The binder covered a patch of the target where one face of a helix lay beside strand residues and a stretch of loop, a surface of mixed hydrophobic and charged character. The target was a Tr-type G domain-containing protein from Flavobacterium, possibly a single domain of it, and the binder was a 66-residue minibinder.

Target sequence: MKIIALIGKDHCGKTTTLNIVHDLMLENGKSTCKITIGNPIYKDFSDIVDFKTLKIAFFTMGDYSLETTRIIKEYKEFNVDILILASNTKFVNPIKLIEKYDHLLVKKTIDTTNTETGKIAVNNSDAKIIFSLI

Starting binder sequence: MSEEEKRLFLAARIASGTRPFFARAYKRASGPEKLRYARYLAEVSARSGLSPEETDRKFEEWLRRQ

Co-folded model of the target and the binder:
Amino acid sequence: MKIIALIGKDHCGKTTTLNIVHDLMLENGKSTCKITIGNPIYKDFSDIVDFKTLKIAFFTMGDYSLETTRIIKEYKEFNVDILILASNTKFVNPIKLIEKYDHLLVKKTIDTTNTETGKIAVNNSDAKIIFSLI
Amino acid sequence: MSEEEKRLFLAARIASGTRPFFARAYKRASGPEKLRYARYLAEVSARSGLSPEETDRKFEEWLRRQ
Repeated sequence: MKIIALIGKDHCGKTTTLNIVHDLMLENGKSTCKITIGNPIYKDFSDIVDFKTLKIAFFTMGDYSLETTRIIKEYKEFNVDILILASNTKFVNPIKLIEKYDHLLVKKTIDTTNTETGKIAVNNSDAKIIFSLI
Repeated sequence: MSEEEKRLFLAARIASGTRPFFARAYKRASGPEKLRYARYLAEVSARSGLSPEETDRKFEEWLRRQ
């Protein structure tokens, strides 16, 4: 299992970015078991997407260290090909576990304009980078 | 067990962490009931914009009508 981890601080747009990746993937893939998770204000979810010949898992709730560690093990046991997740830089144990796998760490780009247009642009850019790594 | 059923059971385990009514009902359910519950929860959770709390309420309403 390869892990693509979007790494960033609390509320930096990780969940929004991974929702964009999921939307891009669904243009040529199929959602099979999407479950909304976490606070209703945030659109955190998990899913397994059938994309081409791959099983691609999503888990966006990266601000909960124990749940992230458990989910990595669950998807490994499920034999997914790629796990796309969010992780907070403050949690050492999830990152240590991720580093035991074939992995790519993608640093979240932070908008400096403090505008909705700027936030959308950096989230779209980061999503395209993650999608290109599949 | 089919791949679809395995995915539904995985999704149910994940969903139980944020849906207290579903978690209790699912734990008490028989094997066939667990699959039926997991399928309904997956269907309602696929709807855009619904929170865990909204899907847990919809599951409760659905179960009471069974």

No affinity was measured, and every structure and outcome described here is a computed prediction.

In the starting model, the binder's first helix ran across target residues I35, I48, I71, Y75 and F78. Binder R7 formed a salt bridge with target D50, and binder R13 with target E74. Binder R19 and residues 51 to 53 met the target loop between T36 and P40. Each mutant was built on, and compared with, the best design up to that point, called the parent.

## Mutant 1: R13A and R19N

With R13A and R19N, the binder was much less likely to bind, by the model. In the parent, R13 paired with target E74, and R19 hydrogen-bonded to target T36, including its backbone. Alanine cannot form a salt bridge, and asparagine has far less reach than arginine. The mutant could not be placed reliably on the target, and the effects of the two mutations could not be separated.

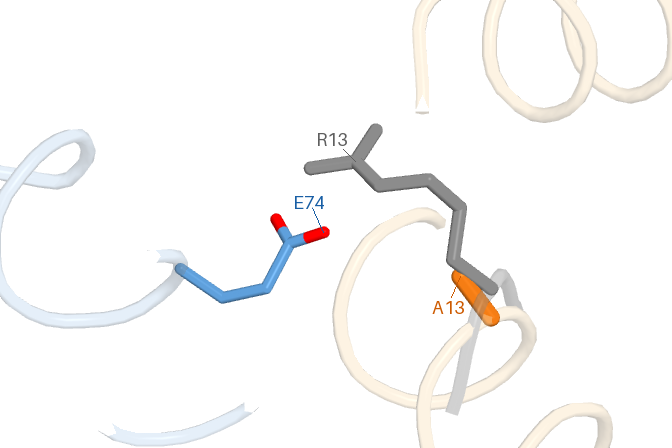
Binder R13A beside target E74, with the old side chain in gray, the new one in orange and the target in blue, as in all the close-ups. The close-ups each come from a single predicted structure, whose polar contacts are dashed; the text follows the consensus of the predictions, so the two can differ.

## Mutant 2: R7L and R13E

The calculation strongly disfavored R7L with R13E, again yielding no dependable complex. Binder R7 had hydrogen-bonded to target T32, paired with D50 and lain against C33, I48, K55 and F78. Leucine could supply only nonpolar contact, while glutamate at position 13 would face the like charge of target E74. Either change may have been responsible.

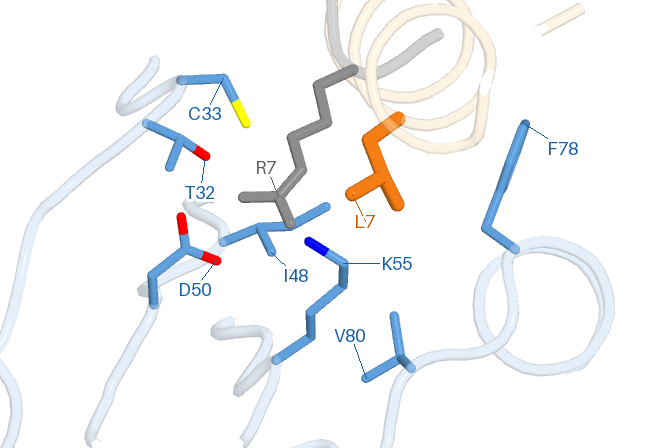
Binder R7L among target T32, C33, I48, D50, K55, F78 and V80.

## Mutant 3: L10I

The L10I mutant was predicted to bind more tightly. In the first helix, leucine had touched target E74, Y75 and F78; isoleucine kept the aromatic contacts but not E74, and binder R13 gained a salt bridge with target E67. Branching closer to the backbone may have suited the space beside the rings, although the contacts did not clearly explain the gain. This mutant became the parent.

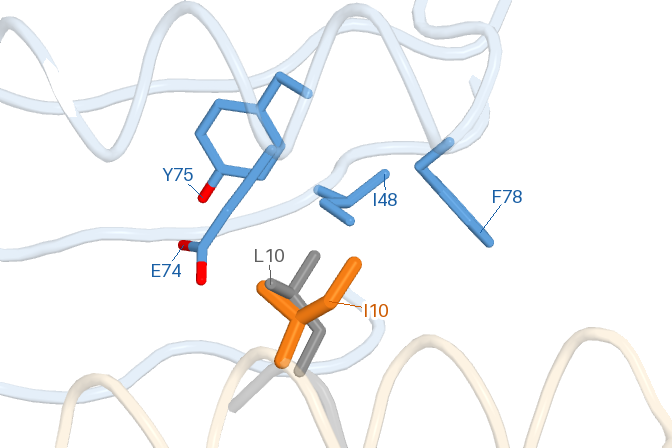
Binder L10I with target I48, E74, Y75 and F78.

## Mutant 4: A11R and Y40F

When A11R and Y40F were added, the modelled interaction became much stronger. Binder A11 had touched only target I35. Arginine kept that contact, lay along C33 and hydrogen-bonded to the backbone of T32, as suits a long nonpolar stem with a hydrogen-donating tip. Binder I10 now reached target I48 and E74, and R13 made a backbone hydrogen bond with target R70, although the salt bridges from binder E3 to target K55 and from R13 to E67 were lost.

Position 40, in the third helix, had no lasting contact with the target before or after. A11R was therefore the likelier contributor, but an indirect effect of Y40F could not be excluded. Both were carried forward with L10I in the new parent.

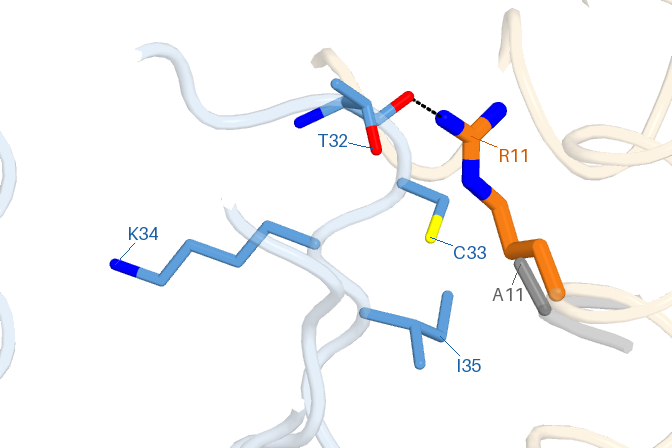
Binder A11R alongside target T32, C33, K34 and I35.

## Mutant 5: I10Q and L50I

Weaker binding was predicted for I10Q with L50I. Binder I10 had nestled among target I48, E74, Y75 and F78, whereas glutamine touched only F78, and binder K6 and R7 lost contact with that ring. Loop position 50 merely grazed target T36 and P40 with either side chain. The likelier cause was thus a polar amide in a largely hydrophobic site.

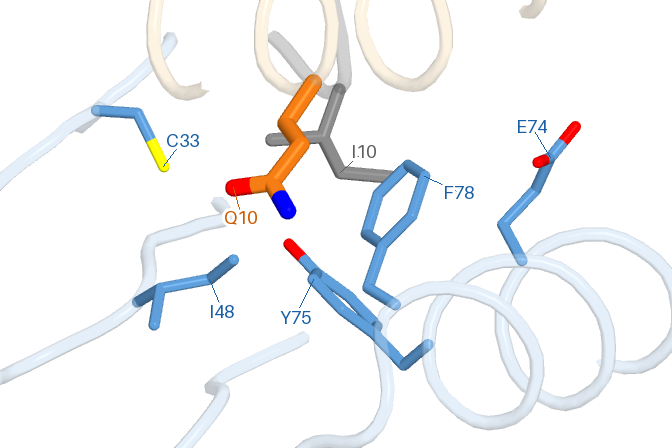
Binder I10Q with target C33, I48, E74, Y75 and F78.

## Mutant 6: P52N

P52N was heavily disfavored by the calculation. The proline, in the binder's fourth helix, had rested on target T36, I37 and G38. Asparagine exchanged this packing for a hydrogen bond to the G38 backbone, while binder I10 lost target I48 and E74, and R11 lost its bond to T32. A larger, polar side chain may have fitted poorly so close to the loop and shifted the binder.

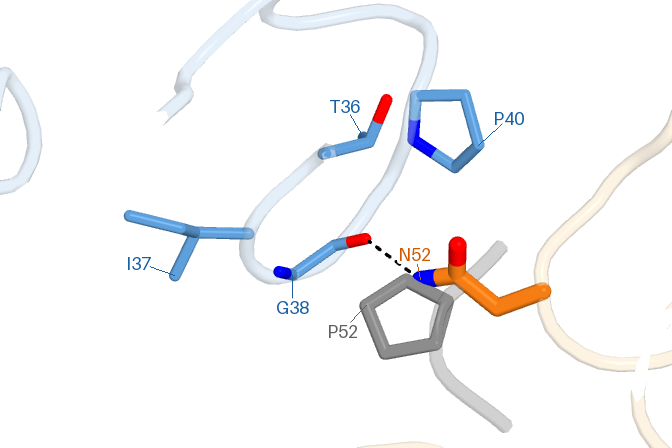
Binder P52N near target T36, I37, G38 and P40.

## Mutant 7: T18Y and P52L

T18Y together with P52L weakened the modelled interaction. At the end of the first helix, tyrosine kept the threonine's contact with target I37 and added packing and a hydrogen bond with E67. Leucine at position 52 retained T36 and G38 but lost I37, and binder S51 left target P40. The added bulk may have unsettled the fit against the loop, but neither mutation was tested alone.

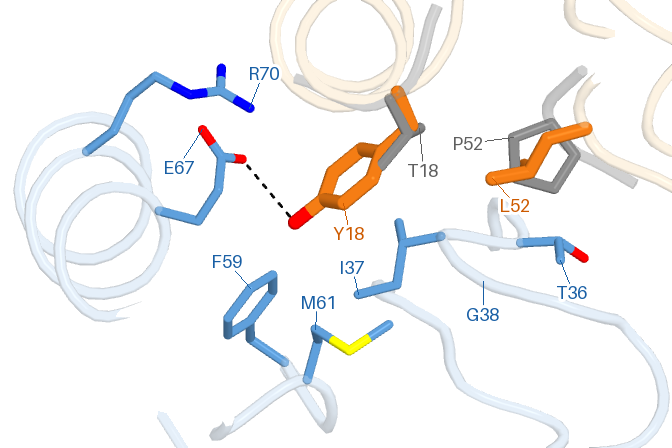
Binder T18Y and P52L with target T36, I37, G38, F59, M61, E67 and R70.

## Mutant 8: L50H

By the model, L50H made binding less likely. Where leucine had only brushed the target loop, histidine lay against T36 and formed a backbone hydrogen bond with it. However, binder I10 lost target I48 and E74, and R13 lost its backbone bond with R70. The gain at the edge seemed to come at the expense of the first helix.

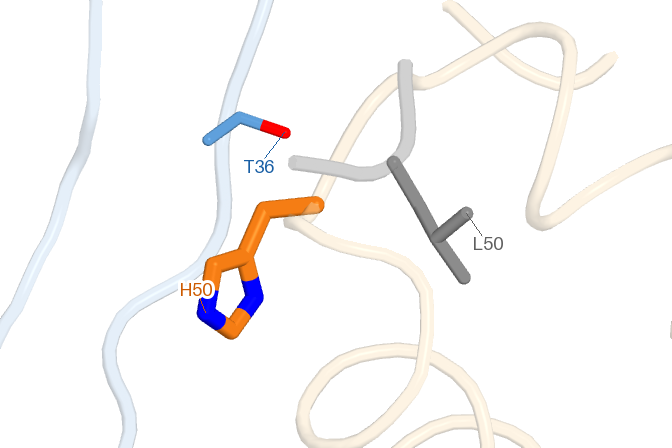
Binder L50H next to target T36, with the old binder laid onto the new pose.

## Mutant 9: A15V and S51H

The mutant carrying A15V and S51H was predicted to bind far more weakly. Valine touched target I35, as alanine had, and histidine in the binder loop added N39 to the serine's contact with P40. Yet binder T18 lost target I37, and P52 lost T36 and I37. One or both larger side chains may have held the binder away from the target loop.

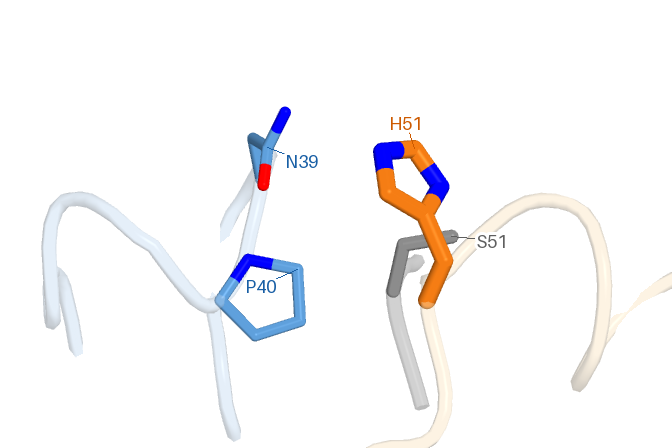
Binder S51H beside target N39 and P40.

## Mutant 10: R11E

The modelled interaction weakened sharply with R11E. Glutamate still touched target C33 and I35 and found hydrogen bonds to S46 and Y75, but the bond to the T32 backbone was gone, and a carboxylate cannot donate to a backbone carbonyl. Binder R7 also lost its hydrogen bond to T32, and I10 lost I48 and E74. As a single mutation, this supported the importance of the arginine in the parent.

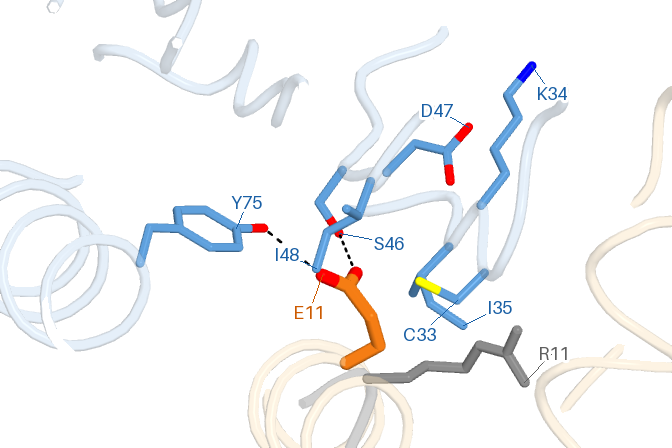
Binder R11E among target C33, K34, I35, S46, D47, I48 and Y75.

## Mutant 11: R7K and R11T

R7K combined with R11T was disfavored by the calculation. Lysine preserved the hydrogen bond to target T32 and the packing on T32, C33 and F78, and added I48, but lost the D50 salt bridge despite its positive charge. Threonine touched only I35 and was presumably too short to reach C33 or the T32 backbone. Either loss could have contributed.

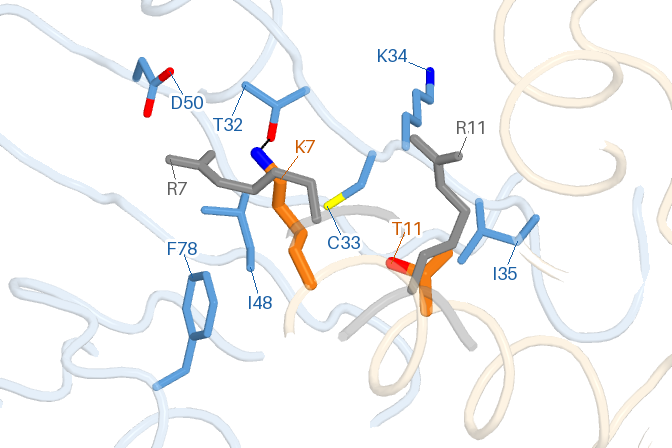
Binder R7K and R11T with target T32, C33, K34, I35, I48, D50 and F78.

## Mutant 12: K6Y

K6Y left the binder much less likely to bind, by the model. Lysine and tyrosine both lay against target F78, so the aromatic ring found no new partner. Binder I10 lost target I48, and E3 regained its salt bridge with K55. These modest changes did not account for so large an effect.

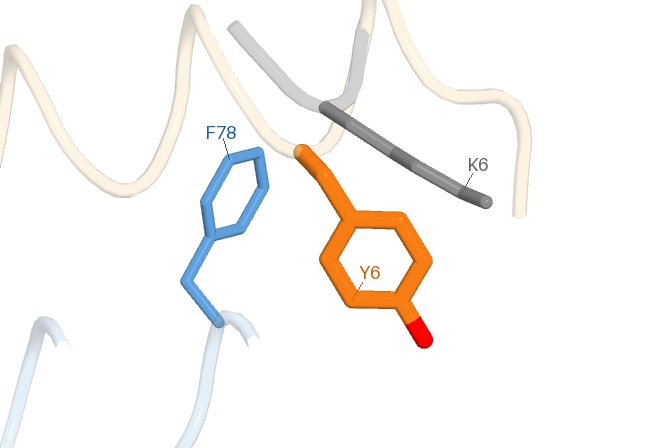
Binder K6Y against target F78.

## Mutant 13: P52A

Predicted binding was essentially unchanged by P52A. Alanine gave up the proline's packing on target T36 and I37 but stayed against G38, forming a hydrogen bond between the two backbones; binder T18 lost I37. Unlike proline, alanine has a backbone NH, and that bond may have offset the lost packing. The parent was retained.

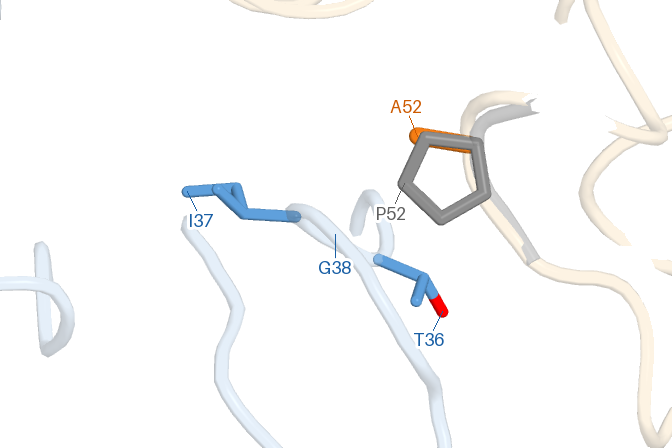
Binder P52A at target T36, I37 and G38.

## Mutant 14: R11H and R19L

The calculation came out strongly against R11H with R19L. Histidine kept the packing on target C33 and I35 but bonded to the backbone of C33 instead of T32. Binder R19 had lain on I35 and hydrogen-bonded to the T36 backbone, whereas leucine made no persistent contact. Both replacements lacked the reach of arginine, and the loss could not be assigned to either alone.

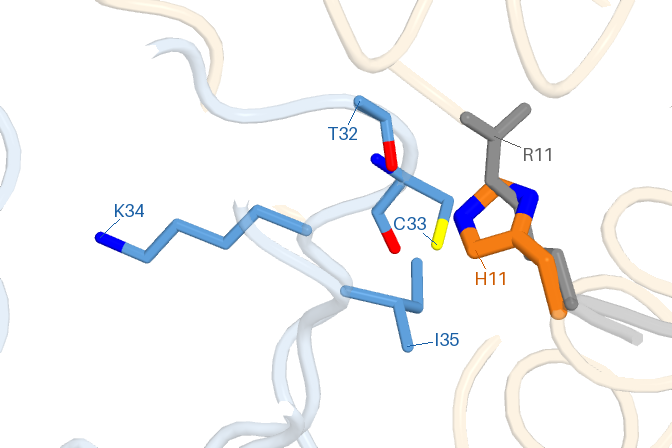
Binder R11H with target T32, C33, K34 and I35.

## Mutant 15: I14T

Much weaker binding was predicted for I14T. Binder I14 had bridged target I35 in the loop and I71, E74 and Y75 in the helix, with a backbone hydrogen bond to R70. Threonine kept only I35, and binder I10 lost I48 and Y75. The smaller, more polar side chain probably left the hydrophobic center of the interface underfilled.

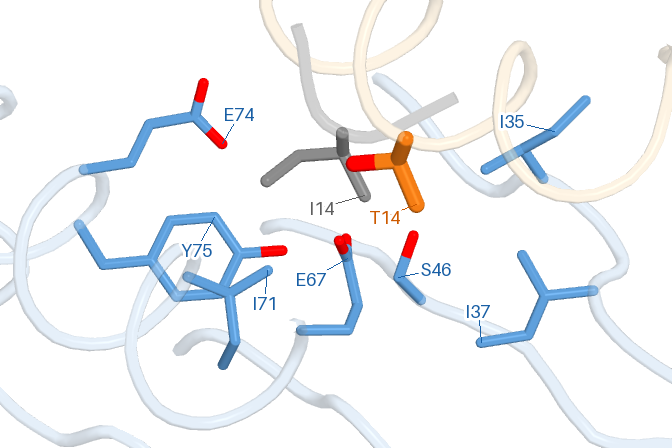
Binder I14T among target I35, I37, S46, E67, I71, E74 and Y75.

## Mutant 16: R19W

With R19W, the modelled interaction became far weaker. Tryptophan still lay on target I35 but did not reproduce the arginine's hydrogen bond to the T36 backbone. Nearby, binder A15 lost I35 and T18 lost I37. This site appeared to need a slender, far-reaching hydrogen-bond donor rather than hydrophobic surface alone.

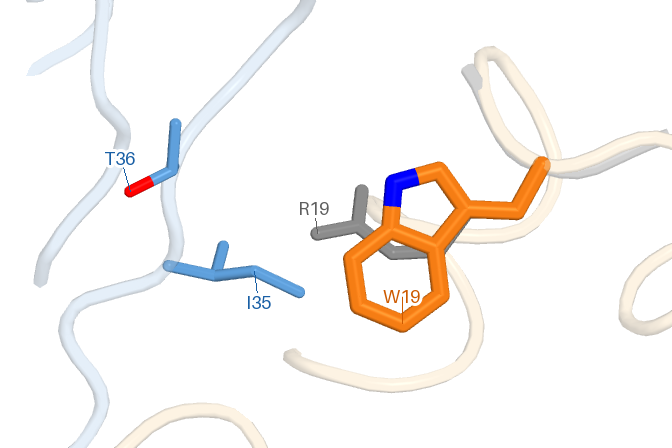
Binder R19W beside target I35 and T36.

## Mutant 17: R11I and P52S

R11I with P52S was markedly less likely to bind, by the model. Isoleucine maintained the packing on target C33 and I35 but had no side-chain donor for the T32 backbone. Serine only skimmed T36, I37 and G38, where proline had packed. Both regions of the interface gave up contacts, and either could have driven the result.

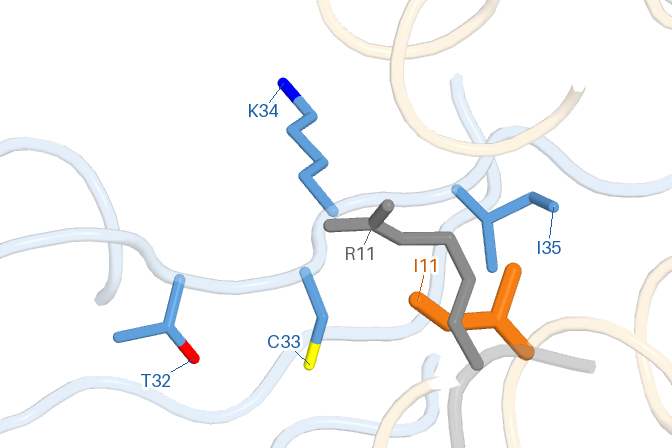
Binder R11I with target T32, C33, K34 and I35.

## The final design

The best design overall was mutant 4, carrying L10I, A11R and Y40F. It was predicted to bind much more tightly than the starting binder, and its interface was modelled with confidence.

Final binder sequence: MSEEEKRLFIRARIASGTRPFFARAYKRASGPEKLRYARFLAEVSARSGLSPEETDRKFEEWLRRQ

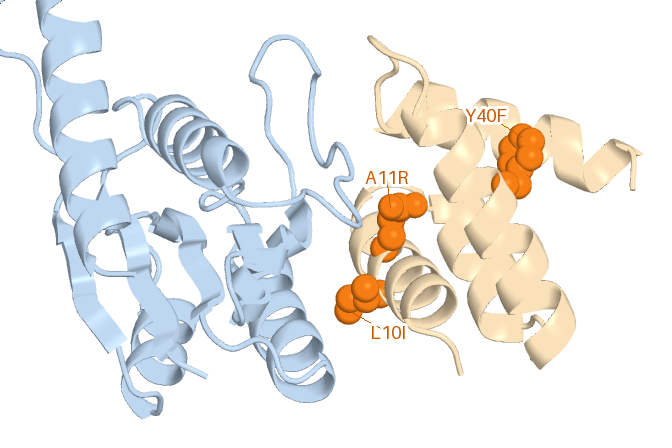
The whole final complex, with the target in pale blue, the binder in pale orange and the side chains that differ from the start as orange spheres.

## What the target wanted from a binder

The predictions favored a hydrophobic center on the binder's first helix, with isoleucine at position 10 against target I48, Y75 and F78, and at position 14 between I35, I71 and Y75. Polar replacements at these positions were disfavored, most clearly at 14.

Around that center, the calculation favored arginines. Binder R11 and R19 lay along the target loop and hydrogen-bonded to its backbone at T32 and T36, and every mutant that replaced either fared worse. R7 and R13 paired with target D50 and E74, though the evidence for keeping them came only from double mutants.

Close to target T36 through P40, the predictions favored compact residues: proline or alanine at binder position 52 and, less certainly, the original A15, T18 and S51. The changes to avoid included asparagine at 52, histidine at 50, tyrosine at 6, tryptophan at 19 and glutamate at 11. New hydrogen bonds and peripheral salt bridges, such as binder E3 with target K55, appeared in many disfavored mutants, and generally did not make up for poorer seating of the first helix.